Engineer: The surface this nanobody covers mixes exposed hydrophobic side chains with charged ones. It belongs to restriction endonuclease subunit S from Escherichia coli.

Target: MSWPMVSIESVAKVITGKTPPKADPNCFGGNIPFITPSELTDSDYLLKPETTLTEKGLATTKLIPKNSILVCCVGSLGKMAIADLPVATNQQINSVIFDDDKIYYRFGFYALKLLKNDLKKIAPSTT

Starting nanobody, numbered sequentially along its chain: DVQLVESGGGLVQPGGSLRLSCAASESLSRIGYDAWYRQGPGEQRELVAVIFGNGSTKYADSVKGRFTISRDNAKNMVYLLMSNLRPEDTAVYYCNRFNEEPWGQGTQVTVSS

The predicted pose of the binder on its target:
Amino acid sequence: MSWPMVSIESVAKVITGKTPPKADPNCFGGNIPFITPSELTDSDYLLKPETTLTEKGLATTKLIPKNSILVCCVGSLGKMAIADLPVATNQQINSVIFDDDKIYYRFGFYALKLLKNDLKKIAPSTT
Amino acid sequence: DVQLVESGGGLVQPGGSLRLSCAASESLSRIGYDAWYRQGPGEQRELVAVIFGNGSTKYADSVKGRFTISRDNAKNMVYLLMSNLRPEDTAVYYCNRFNEEPWGQGTQVTVSS
């Protein structure tokens, strides 16, 4: 039995987040959670975010749907969590959005955690 | 590479209605959502309406109650039904996913008396 060499992009869309212009206070303080690495638990839940966006703020960035896997990616896979509602994220988070017709997102979450652990075993970080 | 082609724009009087269509060149995956954006003269592109894979929707406050987004998965089509149009709805309308390149050419909607 061999692991398939399936790239994540064949079963999921990967979106890098973007921070709304901080100089525009009308982008902040609404109902859209704005997720940064500090809200990731390396578990299936998110901590409550410090920052939220208005719909104006959301228009400047990328909306991430419910059930997406949020991953902090600074060179290698970092902490993860599952979005339990639609969110936006800053540029330090990649969101993995699985095709529901192909992969159930909870399986996707644990597959990514296994991949993260395997990569740490064979490719130590260099700085 | 999925191409998205917008159509259905035109010149309409205030209070009028139009239905915009977005055709995909390939089968639409249910990954994430589909959205309509618009860009008025000299303005930044703004999000107008979103339809998620589960059928739920979200609208910009400026169009709530007047616009309806819908999707026909069998035809790979996304629609925007616009009612009670106002001059400030004048813009080029685009369909897109995740606010990403490539953008289509869009479809012009002009609301004037």
């Amino acid at each position: 039995m061999s692991w398939p060499m399936v790239s994540i992009e064949s079963v999921a869309k990967v979106i890098t987040g973007k921070t709304p212009p901080k100089a525009d206070p009308n982008c902040f303080g609404g109902n859209i959670p704005f997720i940064t690495p500090s809200e990731l638990t390396d578990s299936d839940y998110l901590l409550k975010p410090e920052t939220t966006l208005t719909e104006k703020g959301l228009a400047t960035t990328k909306l991430i749907p419910k059930n997406s896997i949020l991953v902090c990616c600074v060179g290698s896979l970092g902490k993860m969590a599952i979005a339990d509602l639609p969110v936006a994220t800053n540029q330090q988070i990649n969101s993995v959005i699985f095709d529901d017709d192909k992969i159930y997102y909870r399986f996707g979450f644990y597959a990514l955690k296994l991949l993260k652990n395997d990569l740490k075993k064979i490719a130590p970080s260099t700085t | 590479d999925v191409q998205l082609v917008e159509s259905g724009g035109g010149l309409v009087q205030p209070g009028g209605s139009l239905r915009l269509s977005c055709a995909a060149s390939e089968s639409l995956s249910r990954i994430g959502y589909d959205a309509w954006y618009r860009q008025g003269p000299g303005e930044q592109r703004e999000l107008v309406a979103v339809i998620f894979g589960n059928g739920s929707t979200k609208y910009a406050d400026s169009v709530k109650g007047r616009f309806t987004i819908s999707r026909d998965n069998a035809k790979n089509m996304v629609y925007l039904l616009m009612s009670n149009l106002r001059p400030e709805d004048t813009a080029v309308y685009y369909c897109n996913r995740f606010n990403e390149e490539p953008w289509g050419q869009g479809t012009q909607v002009t609301v004037s008396s």

Analyst: Every structure and outcome here comes from a predictive model, with no binding measured.

Engineer: The first round is Phe98Ile, in the binder's CDR3. The phenylalanine rests against target Lys13, Ile15 and Ile97. What happens?

Analyst: It is predicted to bind far worse, with no reliable placement on the target. Hydrophobic character alone apparently does not satisfy this position.

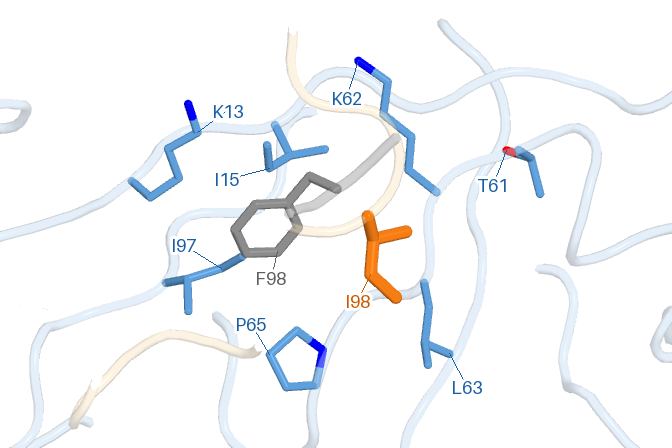
Phe98Ile overlaid on the earlier pose, with the old side chain gray, the new one orange, and target residues including Lys13, Ile15 and Ile97 blue. Each close-up shows one of several predicted models, with close polar atoms joined by dashes; the text goes by what most predictions agree on, which may be fewer bonds.

Engineer: Nearby, binder Glu100 forms salt bridges with target Lys13 and Lys62. What about Glu100Gln?

Analyst: It underperforms badly in silico, and the docking becomes uncertain. Glutamine has a similar size but is neutral, so the charge probably matters.

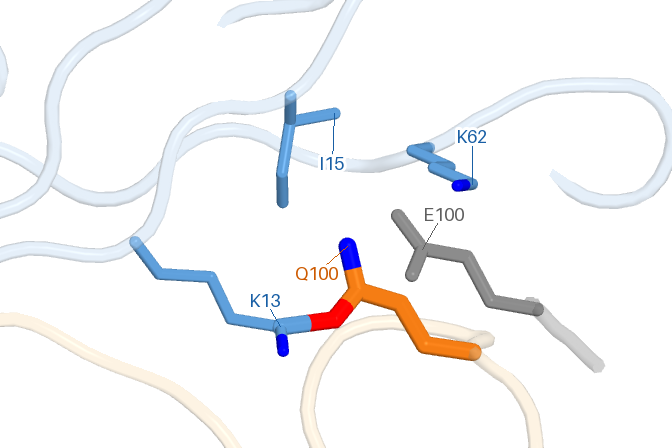
Glu100Gln beside target Lys13, Ile15 and Lys62.

Engineer: Suppose Glu100Gln comes with Gly32Trp, in CDR1, where the glycine only grazes target Pro65 and Ile97?

Analyst: The pair is predicted to weaken binding greatly, leaving no dependable pose. Glu100Gln does that alone, so the tryptophan's effect is unknown.

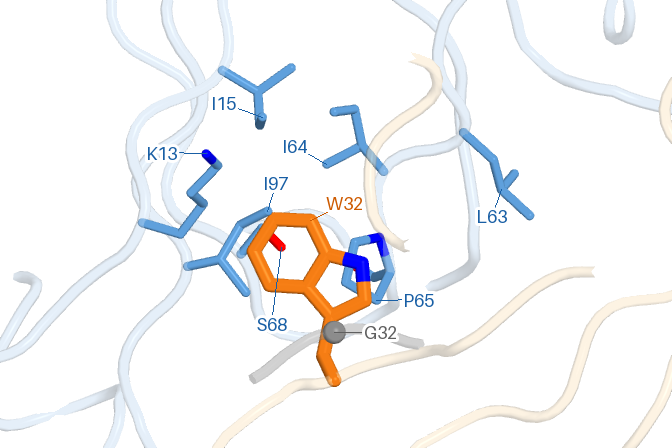
Gly32Trp overlaid on the earlier pose, near target Pro65 and Ile97.

Engineer: How does Phe98Asn fare, replacing the ring beside target Lys13, Ile15 and Ile97?

Analyst: It is predicted to bind far better and becomes the best design so far. The asparagine only brushes target Lys13 and Lys62. Elsewhere, binder Arg30 and Glu43 gain salt bridges to target Asp99 and Lys56 respectively, and binder Gln44 hydrogen-bonds to target Asn26. Binder Asp61 escapes the like charge of target Glu55, though binder Glu100 loses its bridge to target Lys13. A small polar residue may let the whole nanobody settle more favorably.

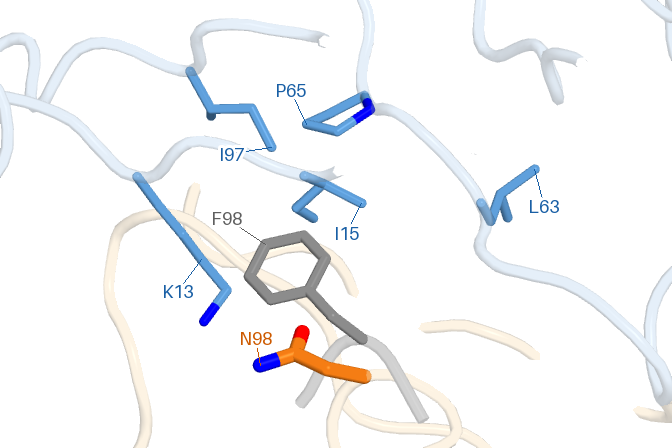
Phe98Asn with target Lys13, Ile15 and Ile97.

Engineer: On that background comes Asn99Gly. This CDR3 asparagine lies against target Thr61 and hydrogen-bonds to the target backbone at Ala59 and Thr61.

Analyst: Binding is predicted to weaken sharply. Glycine merely skims target Lys62, and the salt bridges from binder Glu43 and Glu100 disappear. The asparagine's bonds probably hold the loop in register.

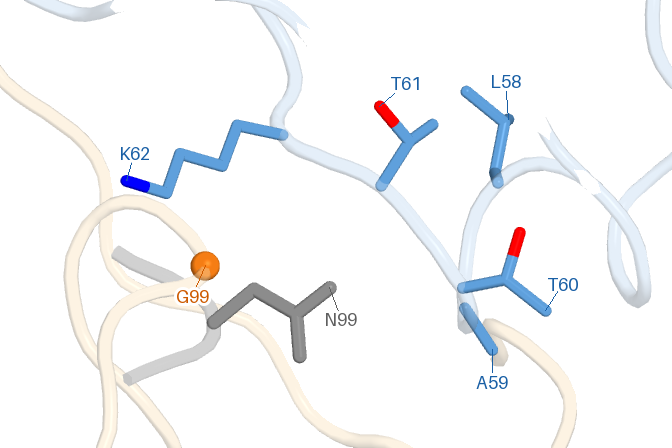
Asn99Gly near target Ala59, Thr61 and Lys62.

Engineer: What about Asn99Arg together with Arg30Leu? Binder Arg30, in CDR1, makes salt bridges to target Asp99 and Asp101.

Analyst: This round underperforms heavily in silico and yields no trustworthy complex. Both replacements change polar contact residues, so either could be responsible.

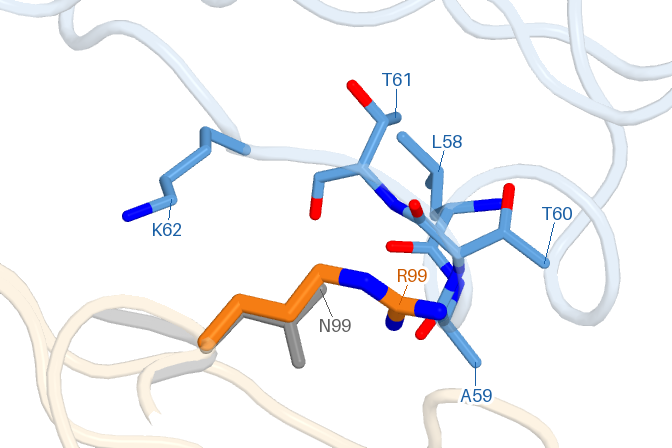
Asn99Arg overlaid on the earlier pose, near target Ala59 and Thr61.

Engineer: And Arg30Leu alone, facing those same aspartates?

Analyst: It is predicted to bind much worse, again without a settled pose. Leucine cannot pair with an acidic patch, which likely explains the loss.

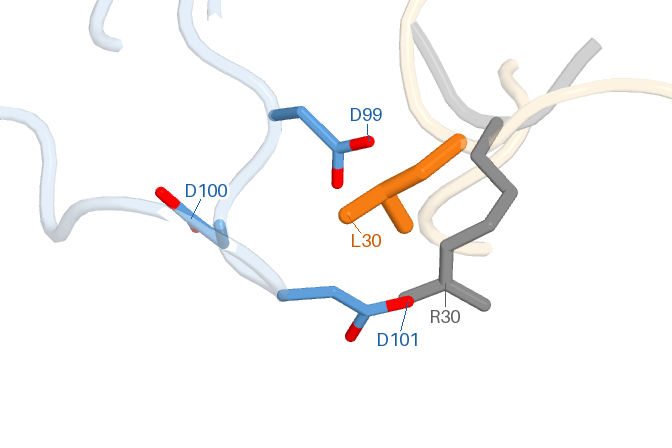
Arg30Leu with target Asp99, Asp100 and Asp101.

Engineer: Next are Ile31Leu in CDR1 and Ser56Glu in CDR2. The isoleucine touches target Ala12, Lys13, Ile97 and Asp99, while the serine has no consistent partner.

Analyst: The pair outperforms in silico, and both carry forward. Leucine keeps the same neighbors, and glutamate just reaches target Lys66. Better shape or charge attraction could contribute, but neither replacement is tested alone.

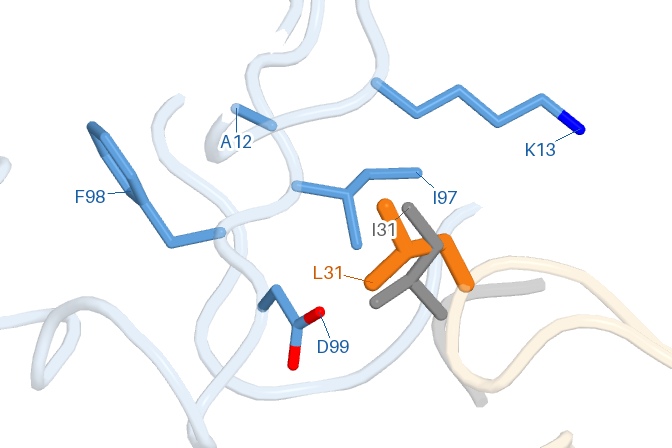
Ile31Leu among target Ala12, Lys13, Ile97 and Asp99.

Engineer: Binder Phe52, in CDR2, sits against target Leu63, Pro65 and Pro86. What does Phe52Tyr do?

Analyst: It is predicted to weaken binding. The pose shifts, with the tyrosine hydrogen-bonding to target Glu55 and touching target Leu58 and Leu63. Binder Tyr33 changes backbone partners, and binder Arg30 loses its bridge to target Asp101. The hydroxyl may draw the ring away from the prolines toward a polar partner.

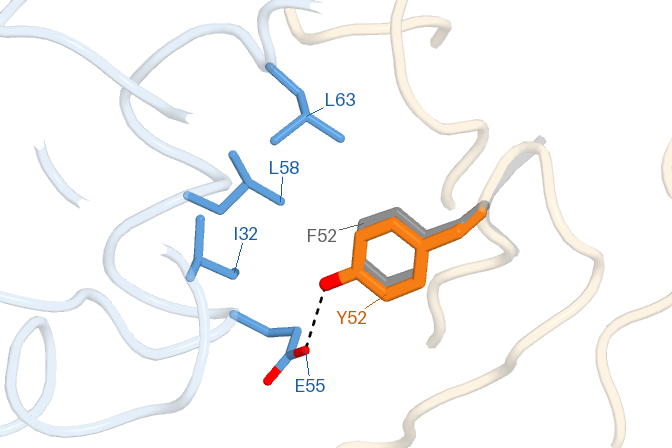
Phe52Tyr, with the old binder overlaid on the new pose, near target Glu55, Leu58 and Leu63.

Engineer: Now take Tyr33Leu with Asn98Trp. The CDR1 tyrosine contacts target Leu63 and hydrogen-bonds to its backbone, while the asparagine's backbone bonds to target Lys62.

Analyst: That design is predicted to bind far worse, and its placement is unreliable. Bulk at binder position 98 may undo the benefit of asparagine, but the two effects cannot be separated.

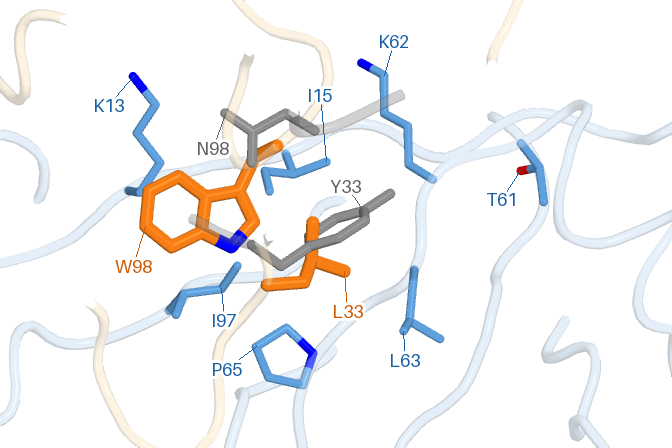
Asn98Trp and Tyr33Leu with target Lys13, Lys62, Leu63 and Ile97.

Engineer: What of Asn99Asp, where the binder's amide bonds to the backbone of target Ala59 and Thr61?

Analyst: It underperforms severely in silico, with no clear docking. Aspartate has nearly the same shape but lacks the amide's hydrogen-bond donor, which backbone carbonyls here probably require.

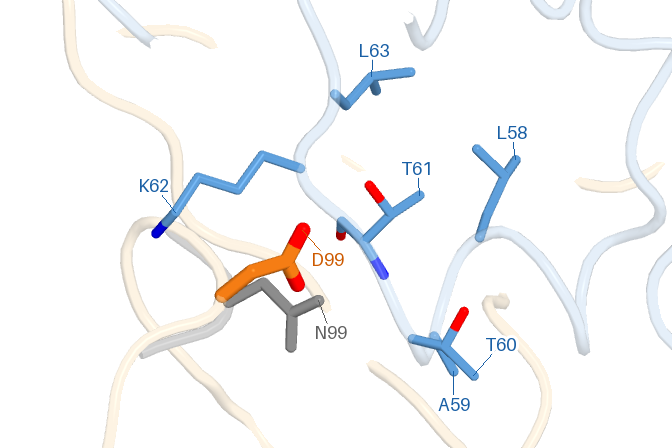
Asn99Asp overlaid on the earlier pose, beside target Ala59 and Thr61.

Engineer: Binder Val50, in CDR2, leans on target Leu63. How about Val50Tyr?

Analyst: It is predicted to bind worse. Tyrosine still meets that leucine, but binder Phe52 loses contact with target Pro86. The larger ring may crowd its neighbor.

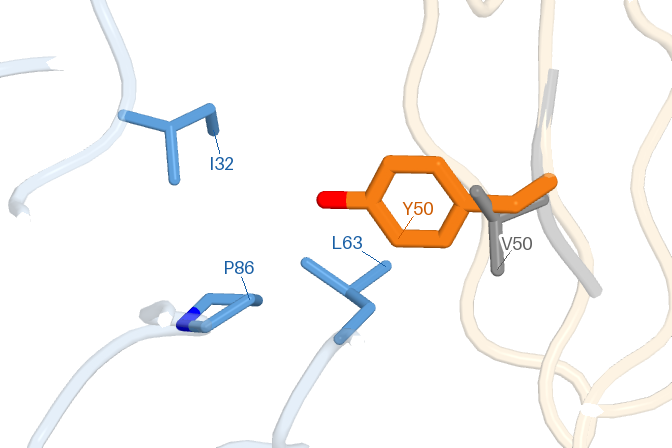
Val50Tyr with target Ile32, Leu63 and Pro86.

Engineer: Lys58Ile replaces a CDR2 lysine lying against target Ile32 and Pro86. What follows?

Analyst: It is predicted to strengthen binding, giving a new best design so far. Isoleucine keeps only the proline contact. Binder Phe52 gains target Ile64 and binder Glu56 settles against target Lys66, although binder Asn98 loses its backbone bond. A compact nonpolar side chain plausibly suits this hydrophobic patch better than a charged one.

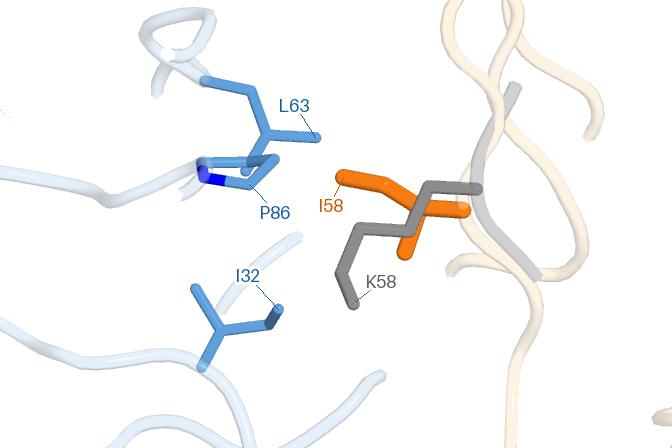
Lys58Ile beside target Ile32, Leu63 and Pro86.

Engineer: And Phe52Gly, when that ring now spans target Leu63, Ile64, Pro65 and Pro86?

Analyst: Binding is predicted to weaken greatly, and no convincing pose remains. Together with the tyrosine result, this suggests the site needs a large, fully nonpolar side chain.

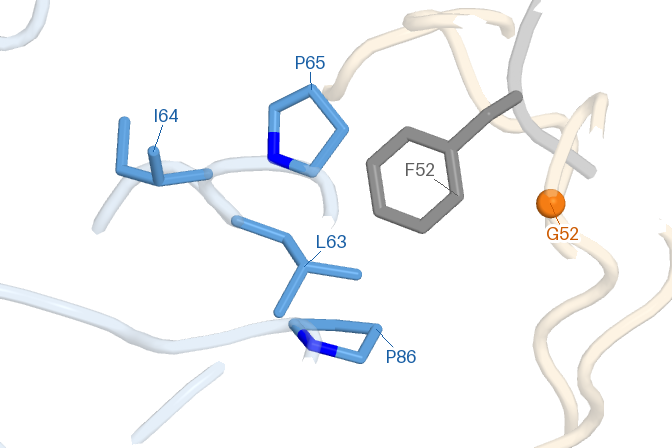
Phe52Gly with target Leu63, Ile64, Pro65 and Pro86.

Engineer: What about Tyr33Ala, at the tyrosine that touches target Leu63 and bonds to its backbone?

Analyst: Predicted binding is about unchanged, so the best design so far keeps tyrosine. Alanine makes no lasting contact. However, binder Glu46 gains a salt bridge to target Lys56, binder Glu56 bonds to the backbone of target Lys66, and binder Ile58 reaches target Leu63. Those gains may offset the loss.

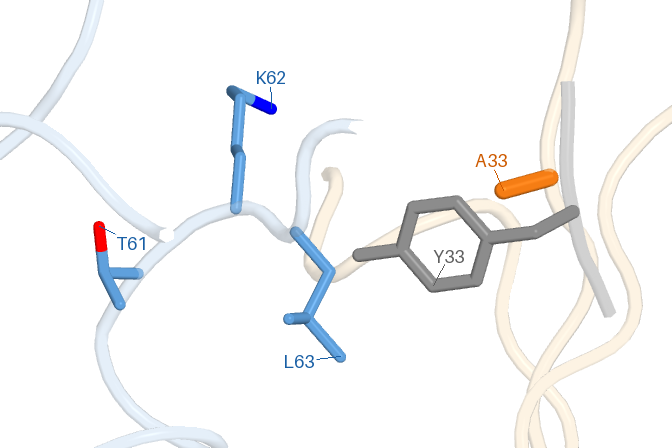
Tyr33Ala near target Thr61, Lys62 and Leu63.

Engineer: How does Val50Ser fare, at the valine against target Leu63?

Analyst: It underperforms by a wide margin in silico. Serine hardly reaches the leucine. Since tyrosine also falls short, a modest hydrophobic side chain seems the best fit.

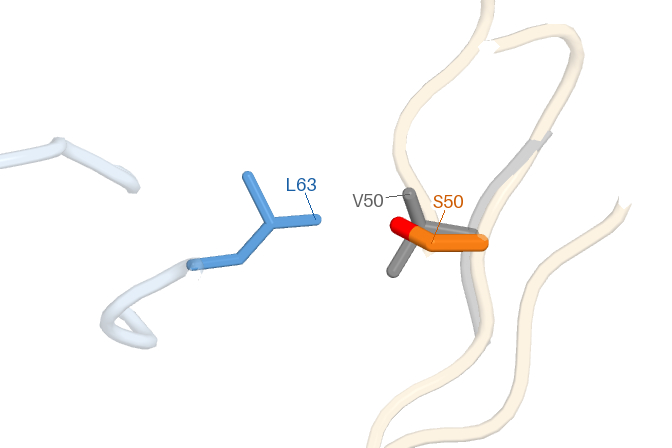
Val50Ser beside target Leu63.

Engineer: Which design is best overall?

Analyst: The one carrying Ile31Leu, Ser56Glu, Lys58Ile and Phe98Asn. It is predicted to bind far better than the start, with a confidently modelled interface.

Its sequence: DVQLVESGGGLVQPGGSLRLSCAASESLSRLGYDAWYRQGPGEQRELVAVIFGNGETIYADSVKGRFTISRDNAKNMVYLLMSNLRPEDTAVYYCNRNNEEPWGQGTQVTVSS

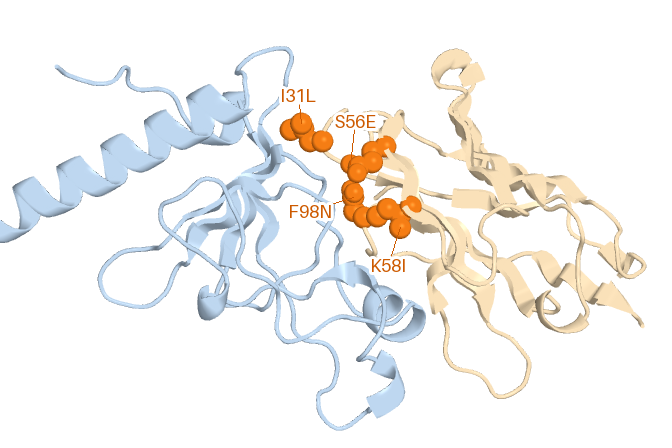
The whole final complex, with the target pale blue, the binder pale orange, and side chains that differ from the start as orange spheres.

Engineer: So what does this target want from a binder?

Analyst: The predictions favor a nonpolar center, with binder Val50, Phe52 and Ile58 covering the patch around target Leu63, Pro65 and Pro86. Around it they favor matched charges, with binder Arg30 facing target Asp101 and binder Glu100 facing target Lys62, plus the amide of binder Asn99 bonding to the target backbone. Binder position 98 does best with a small polar asparagine, while position 33 tolerates alanine. Binder Leu31 and Glu56 are supported only as a pair, and the framework contacts around target Glu55 and Lys56 remain untested.

On the binder, the predictions argue against neutralizing position 30 or 100, replacing Asn99, putting a bulky hydrophobic residue at 98, making 50 large or polar, and removing or hydroxylating the ring at 52.